# Substitutions in a minibinder against a Tat pathway signal sequence domain protein

The target is a Tat pathway signal sequence domain protein from Rhodobacterales.

Target sequence: MRLVGKGACALCVWMAGIASAQEEDLEGRIAVELNAVQTVEQACTLTFLITNGLGAAIDKAVYETVLFDTTGQVNRLTLFDFGTLPPARPRVRQFAVPDMACDRLGRILFNGAQTCDGSDLAEGVCGTALVPSSRTEIEVIG

Starting binder: QKEFNPFDLDLKKELTEEYLEEQYEKYKELWRRIFVKKLGKSEEDFEKLYEKQYKEAKKALKKENQ

The predicted pose of the binder on its target:
């Protein structure tokens, strides 16, 4: 029935709410989303969508990251350099994890910001404002 | 884009074995603290992993410069 079986009202509510909440959730935050992964020539290519919601430019953002395999063991300790992040503009950044098929990668931890350059940035804001997420089976935490 | 060395944050620098060794030493204590103290893993496993990553980065550097 339209009241219960139509889920369409629920879907419409969810879609509208998600769009509005995402815009508000980014105010004062740095959203980093693992948008896609693809194994290419024995390397896992990670595609991140990152949006600087701080209201000020970030001249260089570098994060301390720990990559865990699907068994929970640490596979790699690496820095992800997202470079320059203009305010409010989503940017795509890609990284290749060598000798790692994507189905072996289980989790990515953003431990903190190694570098957070910008003339108008609060101390430590690249770490404290980071909101990680994933559209893939690989969990992203921080 | 092929990320040759995840320890190398400054691609504007000359990518040499000497620069790679410098970066490896620069960040070793940071990664040791994260791996051992925060993640609760052993020093021996850290040394093995970190050396493996360094060797892989050197191998990738040689391949890219040829």
């Amino acid at each position: 029935m339209r009241l219960v079986g139509k889920g369409a009202c629920a879907l419409c509510v969810w879609m509208a709410g998600i769009a509005s909440a995402q815009e508000e959730d980014l105010e004062g935050r740095i959203a980093v989303e693992l948008n896609a992964v693809q194994t290419v020539e024995q390397a896992c290519t990670l595609t991140f969508l990152i949006t600087n919601g701080l209201g000020a430019a970030i001249d260089k953002a570098v994060y301390e990251t720990v990559l865990f395999d699907t068994t929970g063991q640490v596979n790699r300790l690496t820095l992800f350099d997202f470079g320059t992040l203009p305010p409010a503009r989503p940017r795509v950044r890609q990284f290749a994890v060598p000798d790692m098929a994507c189905d072996r990668l289980g989790r990515i931890l953003f431990n903190g910001a190694q570098t957070c350059d910008g003339s108008d940035l609060a101390e430590g804001v690249c770490g404290t404002a980071l909101v990680p997420s994933s559209r893939t089976e690989i969990e992203v935490i921080g | 884009q092929k990320e040759f060395n995840p320890f190398d944050l400054d691609l504007k620098k000359e990518l040499t074995e000497e620069y790679l060794e410098e970066q490896y030493e620069k960040y070793k204590e940071l990664w040791r603290r994260i791996f051992v103290k925060k993640l609760g893993k052993s020093e021996e496993d850290f040394e093995k992993l970190y050396e493996k990553q360094y060797k892989e980065a050197k191998k990738a550097l040689k391949k890219e410069n040829q």

All structures and binding outcomes here come from computation, not from experiment.

## Step 1: phenylalanine 46 to tryptophan, leucine 49 to serine

With these substitutions, the binder is predicted to bind far worse than the starting design, which remains the current lead. Both original residues sit in the second helix and rest against target Leu77, with Leu49 also reaching target Val74. The variant has no reliable pose, but tryptophan may crowd this hydrophobic patch while serine leaves it uncovered.

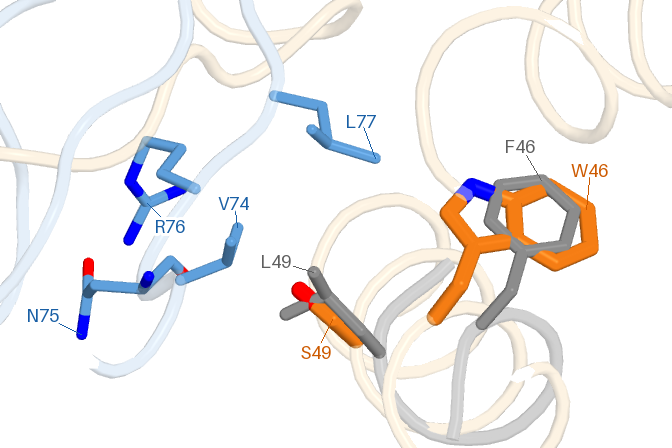
Binder Trp46 and Ser49 overlaid on the earlier pose near target Val74 and Leu77, with old side chains gray, new ones orange and target residues blue. In every panel, a dashed line is a polar contact in that particular model; the text goes by what most predictions agree on, which may be fewer bonds.

## Step 2: tryptophan 31 to valine, leucine 49 to valine

This pair is also predicted to bind far worse. From the binder's first helix, Trp31 spans target Glu64, Thr65, Leu77, Thr78 and Leu79. The variant's placement is uncertain, though a small valine probably cannot cover that surface, and shortening binder Leu49 may add to the loss.

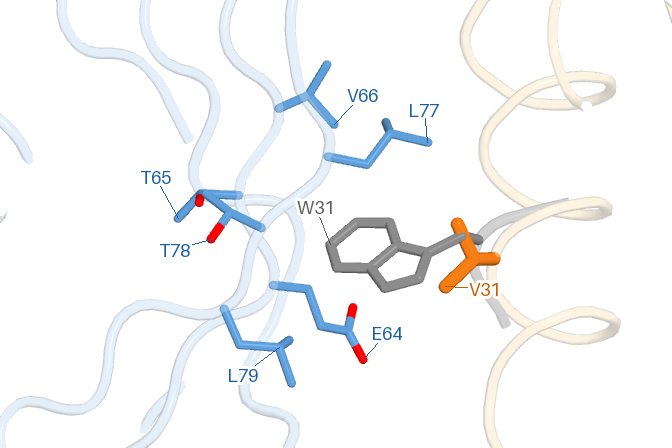
Tryptophan 31 to valine, overlaid on the earlier pose beside target Glu64, Leu77 and Leu79.

## Step 3: lysine 52 to glutamate, glutamine 53 to methionine

The variant is predicted to bind worse. Binder position 52 makes no lasting target contact in either form. Its helix neighbor Gln53 lies against target Arg76 and Leu77 and hydrogen-bonds to the Leu77 backbone. Methionine keeps only the packing against Leu77, so losing the amide is the likelier cause.

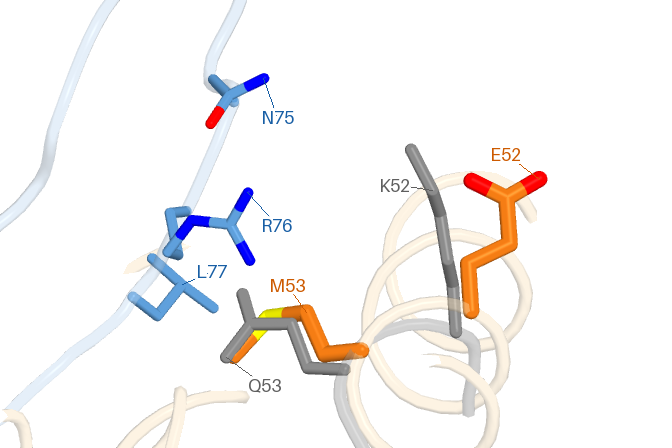
Binder Met53 and Glu52, shown with target Asn75, Arg76 and Leu77.

## Step 4: phenylalanine 46 to methionine, leucine 49 to glutamine

Predicted binding is far worse than for the current lead. No dependable pose shows what becomes of the contacts with target Val74 and Leu77. Exchanging a rigid ring for a flexible chain, and leucine for a polar amide, plausibly loosens the binder's nonpolar cover over them.

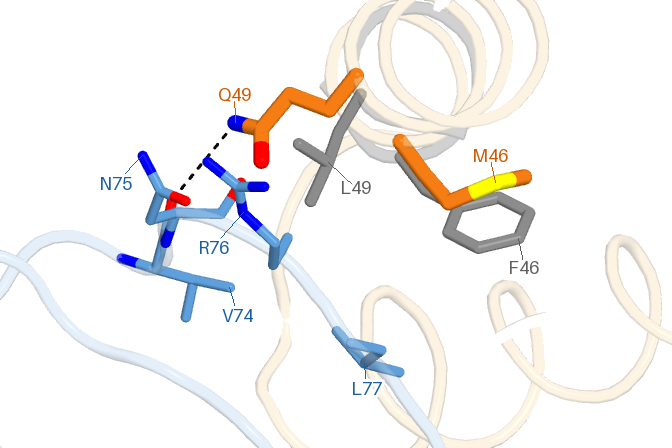
Binder Met46 and Gln49, shown with target Val74 through Leu77.

## Step 5: leucine 39 to methionine, leucine 49 to tryptophan

Again the design is predicted to bind far worse. Binder Leu39, in the first helix, ordinarily meets target Val66 and Phe68. Both replacements are hydrophobic, yet the variant cannot be placed with confidence, which suggests that shape matters as well as greasiness.

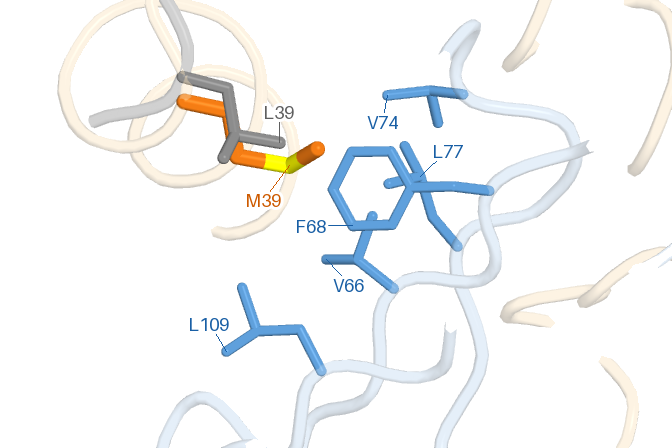
Leucine 39 to methionine, overlaid on the earlier pose near target Val66, Phe68 and Leu109.

## Step 6: phenylalanine 7 to tryptophan, phenylalanine 46 to valine

Together these give far worse predicted binding. The binder's loop residue Phe7 only grazes target Leu77, whereas Phe46 packs against it. Valine may fall short of that leucine, or tryptophan may disturb the loop; with no trustworthy pose, the cause stays open.

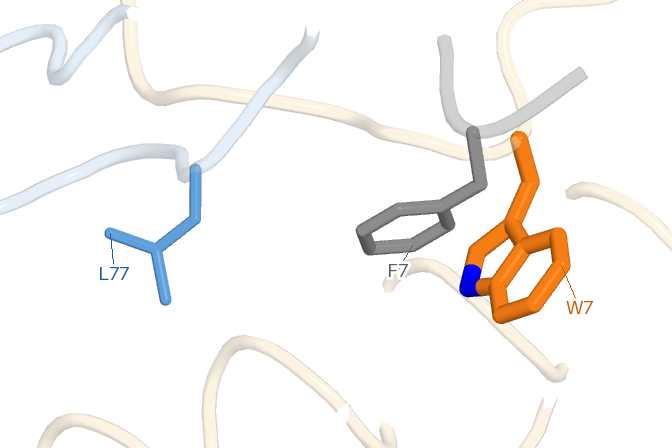
Phenylalanine 7 to tryptophan, overlaid on the earlier pose beside target Leu77.

## Step 7: leucine 30 to proline, leucine 49 to phenylalanine

This variant is predicted to bind far worse, and its pose is unresolved. Binder Leu30 lies against target Glu64 from within the first helix, which proline could distort because it lacks a backbone amide hydrogen. Phenylalanine may also be too bulky beside target Val74 and Leu77.

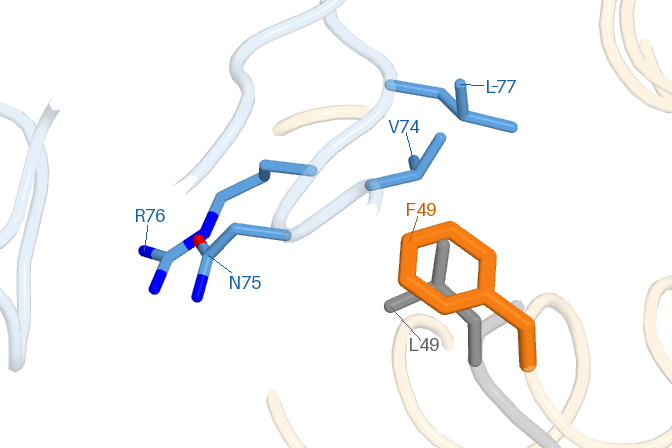
Leucine 49 to phenylalanine, shown with target Val74 through Leu77.

## Step 8: leucine 30 to valine, leucine 49 to isoleucine

Even these conservative substitutions are predicted to make binding far worse. No reliable model shows whether the contacts with target Glu64, Val74 and Leu77 survive. Both new side chains branch next to the backbone, which changes their reach and generally suits helices less well than leucine does.

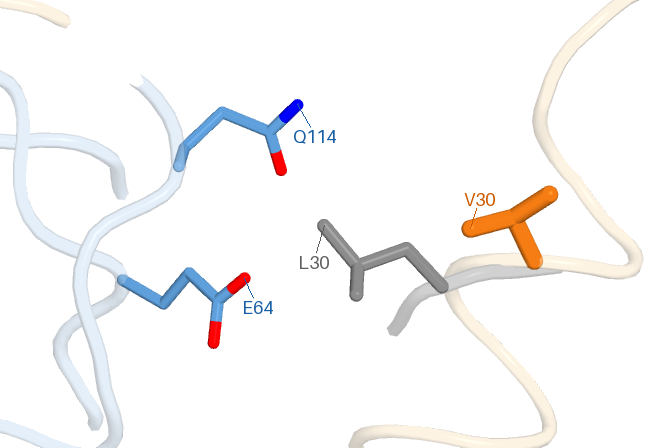
Leucine 30 to valine, overlaid on the earlier pose near target Glu64 and Gln114.

## Step 9: leucine 39 to isoleucine, phenylalanine 46 to histidine

The result is predicted to bind far worse, so the starting design is still the current lead. The variant has no settled placement. Histidine is smaller and more polar than phenylalanine, probably a poor partner for target Leu77, while isoleucine could alter the fit against target Val66 and Phe68.

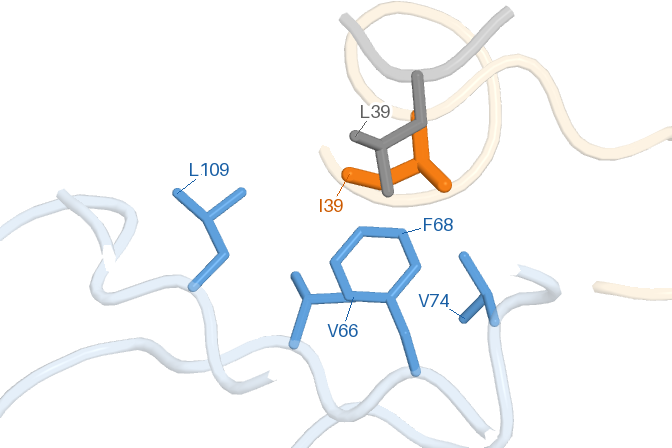
Leucine 39 to isoleucine, shown with target Val66, Phe68, Val74 and Leu109.

## Step 10: aspartate 10 to glycine, leucine 30 to arginine

This design is predicted to bind better and becomes the current lead. Where binder Leu30 merely touched target Glu64, arginine forms a salt bridge, giving the carboxylate a complementary charge. In the binder's loop, Gly10 brushes target Asp81 and Phe95, where Asp10 had no stable contact.

Elsewhere, binder Phe4 gains contact with target Ala96, while binder Tyr27 and Ile34 lose target Leu79 and Glu64, respectively. The salt bridge is an appealing explanation, but a more flexible, less acidic loop may contribute too.

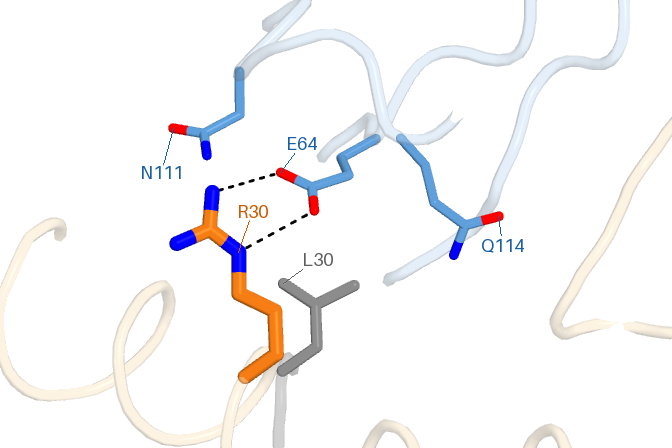
Leucine 30 to arginine, shown with target Glu64, Asn111 and Gln114.

## Step 11: asparagine 5 to valine, leucine 11 to aspartate

With both loop substitutions added, the binder is predicted to bind better, making it the current lead. Neither old residue holds a steady target contact, nor does Asp11, and Val5 only skims target Thr78 and Leu79.

Binder Phe4 now reaches target Phe95 and binder Asp8 forms a salt bridge with target Lys60, although the backbone of binder Pro6 loses its hydrogen bond to target Thr78. Direct contacts explain little here, so the benefit may come from a repositioned loop.

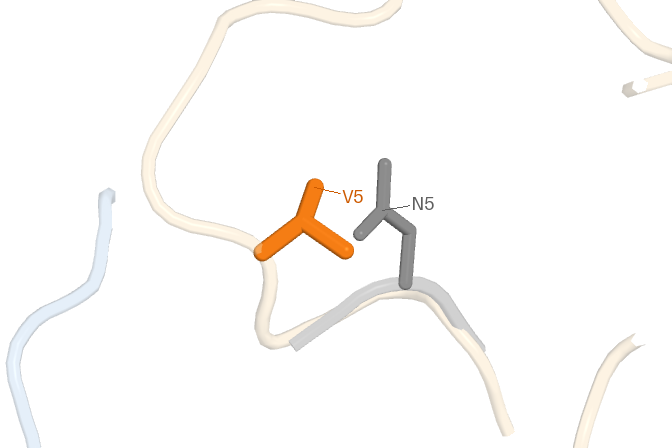
Asparagine 5 to valine, with the old binder overlaid on the new pose and no target residue near enough to draw.

## Step 12: glutamate 3 to phenylalanine, phenylalanine 4 to tyrosine

This variant is predicted to bind far better and takes over as the current lead. Binder Tyr4 keeps the old ring's contacts with target Arg76, Phe80 and Phe95 through Pro98, though not Thr78. Its hydroxyl adds a hydrogen bond to the target Ala96 backbone, and its own backbone bonds to target Arg76. Binder Glu3 had grazed target Thr78, while Phe3 has no consistent partner.

Binder Gln1 also gains hydrogen bonds to the target backbone at Leu79 and Asp81 and rests on target Phe95. Binder Asp8 loses both its salt bridge and an unfavorable approach to target Asp81, and binder Trp31 leaves target Thr78. Tyrosine plausibly anchors the loop, but neither substitution is tested alone.

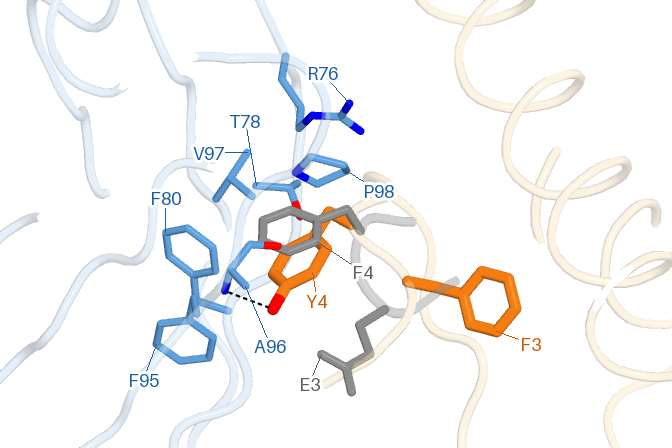
Binder Tyr4 and Phe3, shown with target Arg76, Phe80 and Phe95 through Pro98.

## Step 13: tyrosine 4 to glycine, phenylalanine 35 to asparagine

Against the current lead, this pair is predicted to bind far worse, with no credible pose. Glycine removes the ring and hydroxyl of binder Tyr4. Asparagine puts a polar group in the first helix where Phe35 covered target Val74 and Leu77. Either loss could be costly.

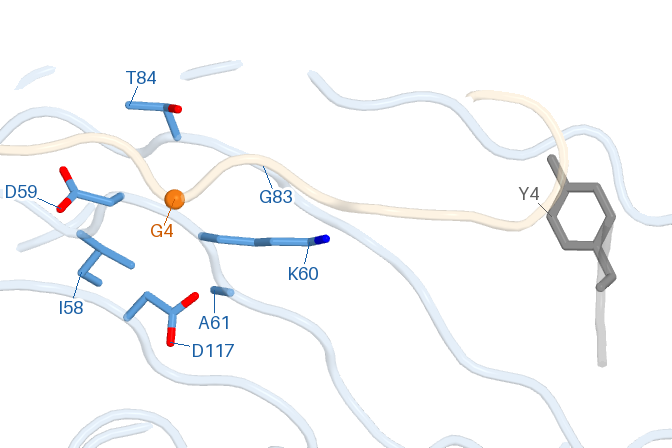
Tyrosine 4 to glycine, overlaid on the earlier pose, with target residues including Asp59, Lys60 and Thr84.

## Step 14: leucine 39 to phenylalanine, leucine 49 to methionine

Binding is again predicted to be far worse. Binder Phe39 keeps target Val66 but trades Phe68 for Leu109, and binder Met49 keeps target Leu77 but loses Val74. Binder Ile34 also parts from target Asn111. The leucines seem to fit this surface more closely, although these modest shifts may not explain so large a drop.

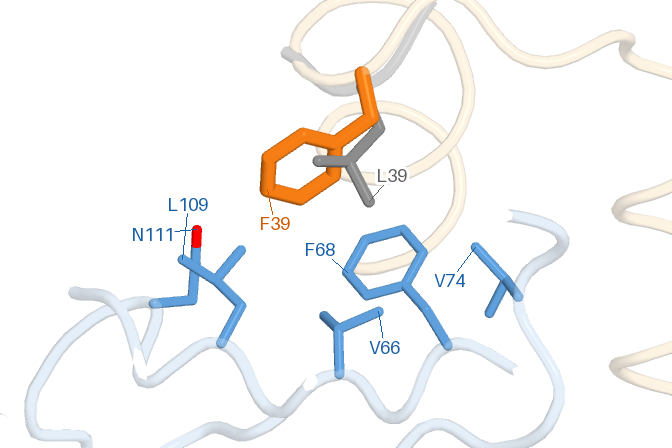
Leucine 39 to phenylalanine, shown with target Val66, Phe68 and Leu109.

## Step 15: isoleucine 34 to glutamate, leucine 39 to isoleucine

The variant is predicted to bind about the same, and neither substitution is kept. Binder Glu34 replaces packing against target Asn111 with a hydrogen bond but brings negative charge near target Glu64, effects that may cancel. Binder Trp31 gains target Val66, binder Lys38 bonds to the target Asn111 backbone, and binder Tyr27 loses target Gln114.

Binder Ile39 retains target Val66 and Phe68. That tolerance hints that histidine was the larger problem in step 9, though the surrounding sequence differs.

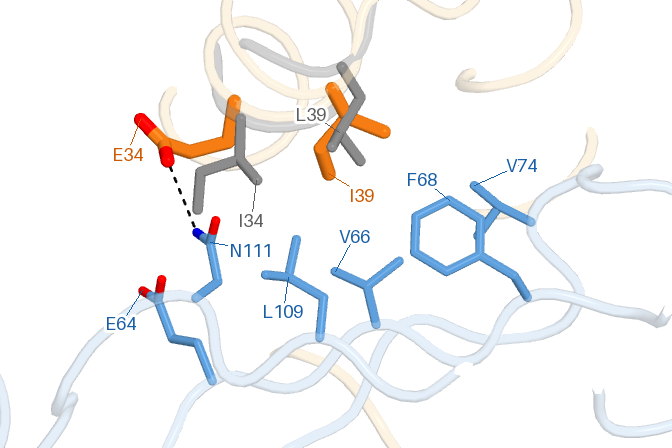
Binder Ile39 and Glu34, shown with target Glu64, Val66, Phe68 and Asn111.

## Step 16: proline 6 to alanine, glutamine 53 to methionine

This combination is predicted to bind far worse. Binder Ala6 scarcely reaches target Leu77, against which proline packed. Binder Met53 touches that leucine but, as in step 3, gives up the bond to its backbone and the contact with target Arg76.

Binder Gln1 loses its hydrogen bonds to the target backbone, and binder Tyr4 loses its bond to target Arg76, suggesting that proline's rigidity helps organize the loop. New packing by binder Trp31 on target Thr78 and Leu79 apparently cannot compensate.

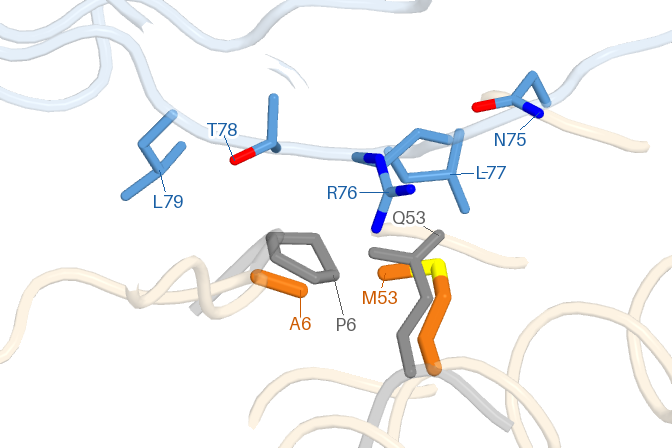
Binder Met53 and Ala6, shown with target Asn75 through Leu79.

## The overall best design

The step 12 design ranks highest and is predicted to bind far better than the start. It carries Phe3, Tyr4, Val5, Gly10, Asp11 and Arg30.

Final binder: QKFYVPFDLGDKKELTEEYLEEQYEKYKERWRRIFVKKLGKSEEDFEKLYEKQYKEAKKALKKENQ

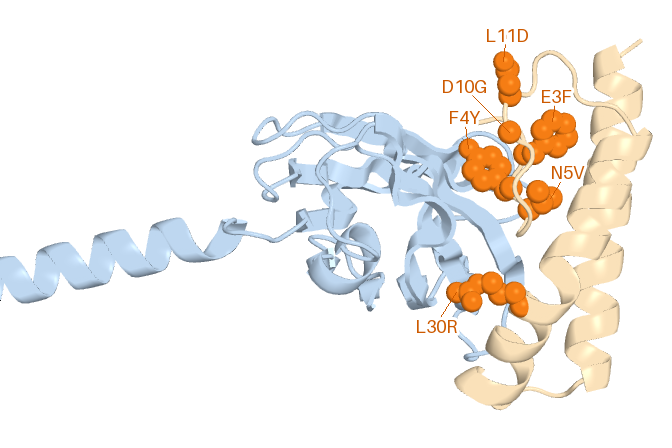
The whole final complex, with the target pale blue, the binder pale orange and side chains that differ from the start as orange spheres.

## What this target wants from a binder

The predictions favor closely fitted hydrophobic cover over the target's strands. Binder Trp31, Phe35, Phe46 and Leu49 surround target Leu77, with Phe35 and Leu49 also covering target Val74. Leucine, or apparently isoleucine, at binder position 39 suits target Val66 and Phe68.

Around that core, they favor specific polar partners: binder Arg30 for target Glu64, and binder Gln53 for the target Leu77 backbone. In the binder's loop, they favor Tyr4 against target Phe80 and Phe95 through Pro98, supported by a rigid Pro6 and by hydrogen bonds from Gln1 and the Val5 backbone.

The predictions argue against shrinking the binder's aromatic anchors, putting proline in its first helix, using methionine at position 53, or replacing Phe46 or Leu49, even with other hydrophobic residues. Because the substitutions all come in pairs, each single-position preference remains an inference.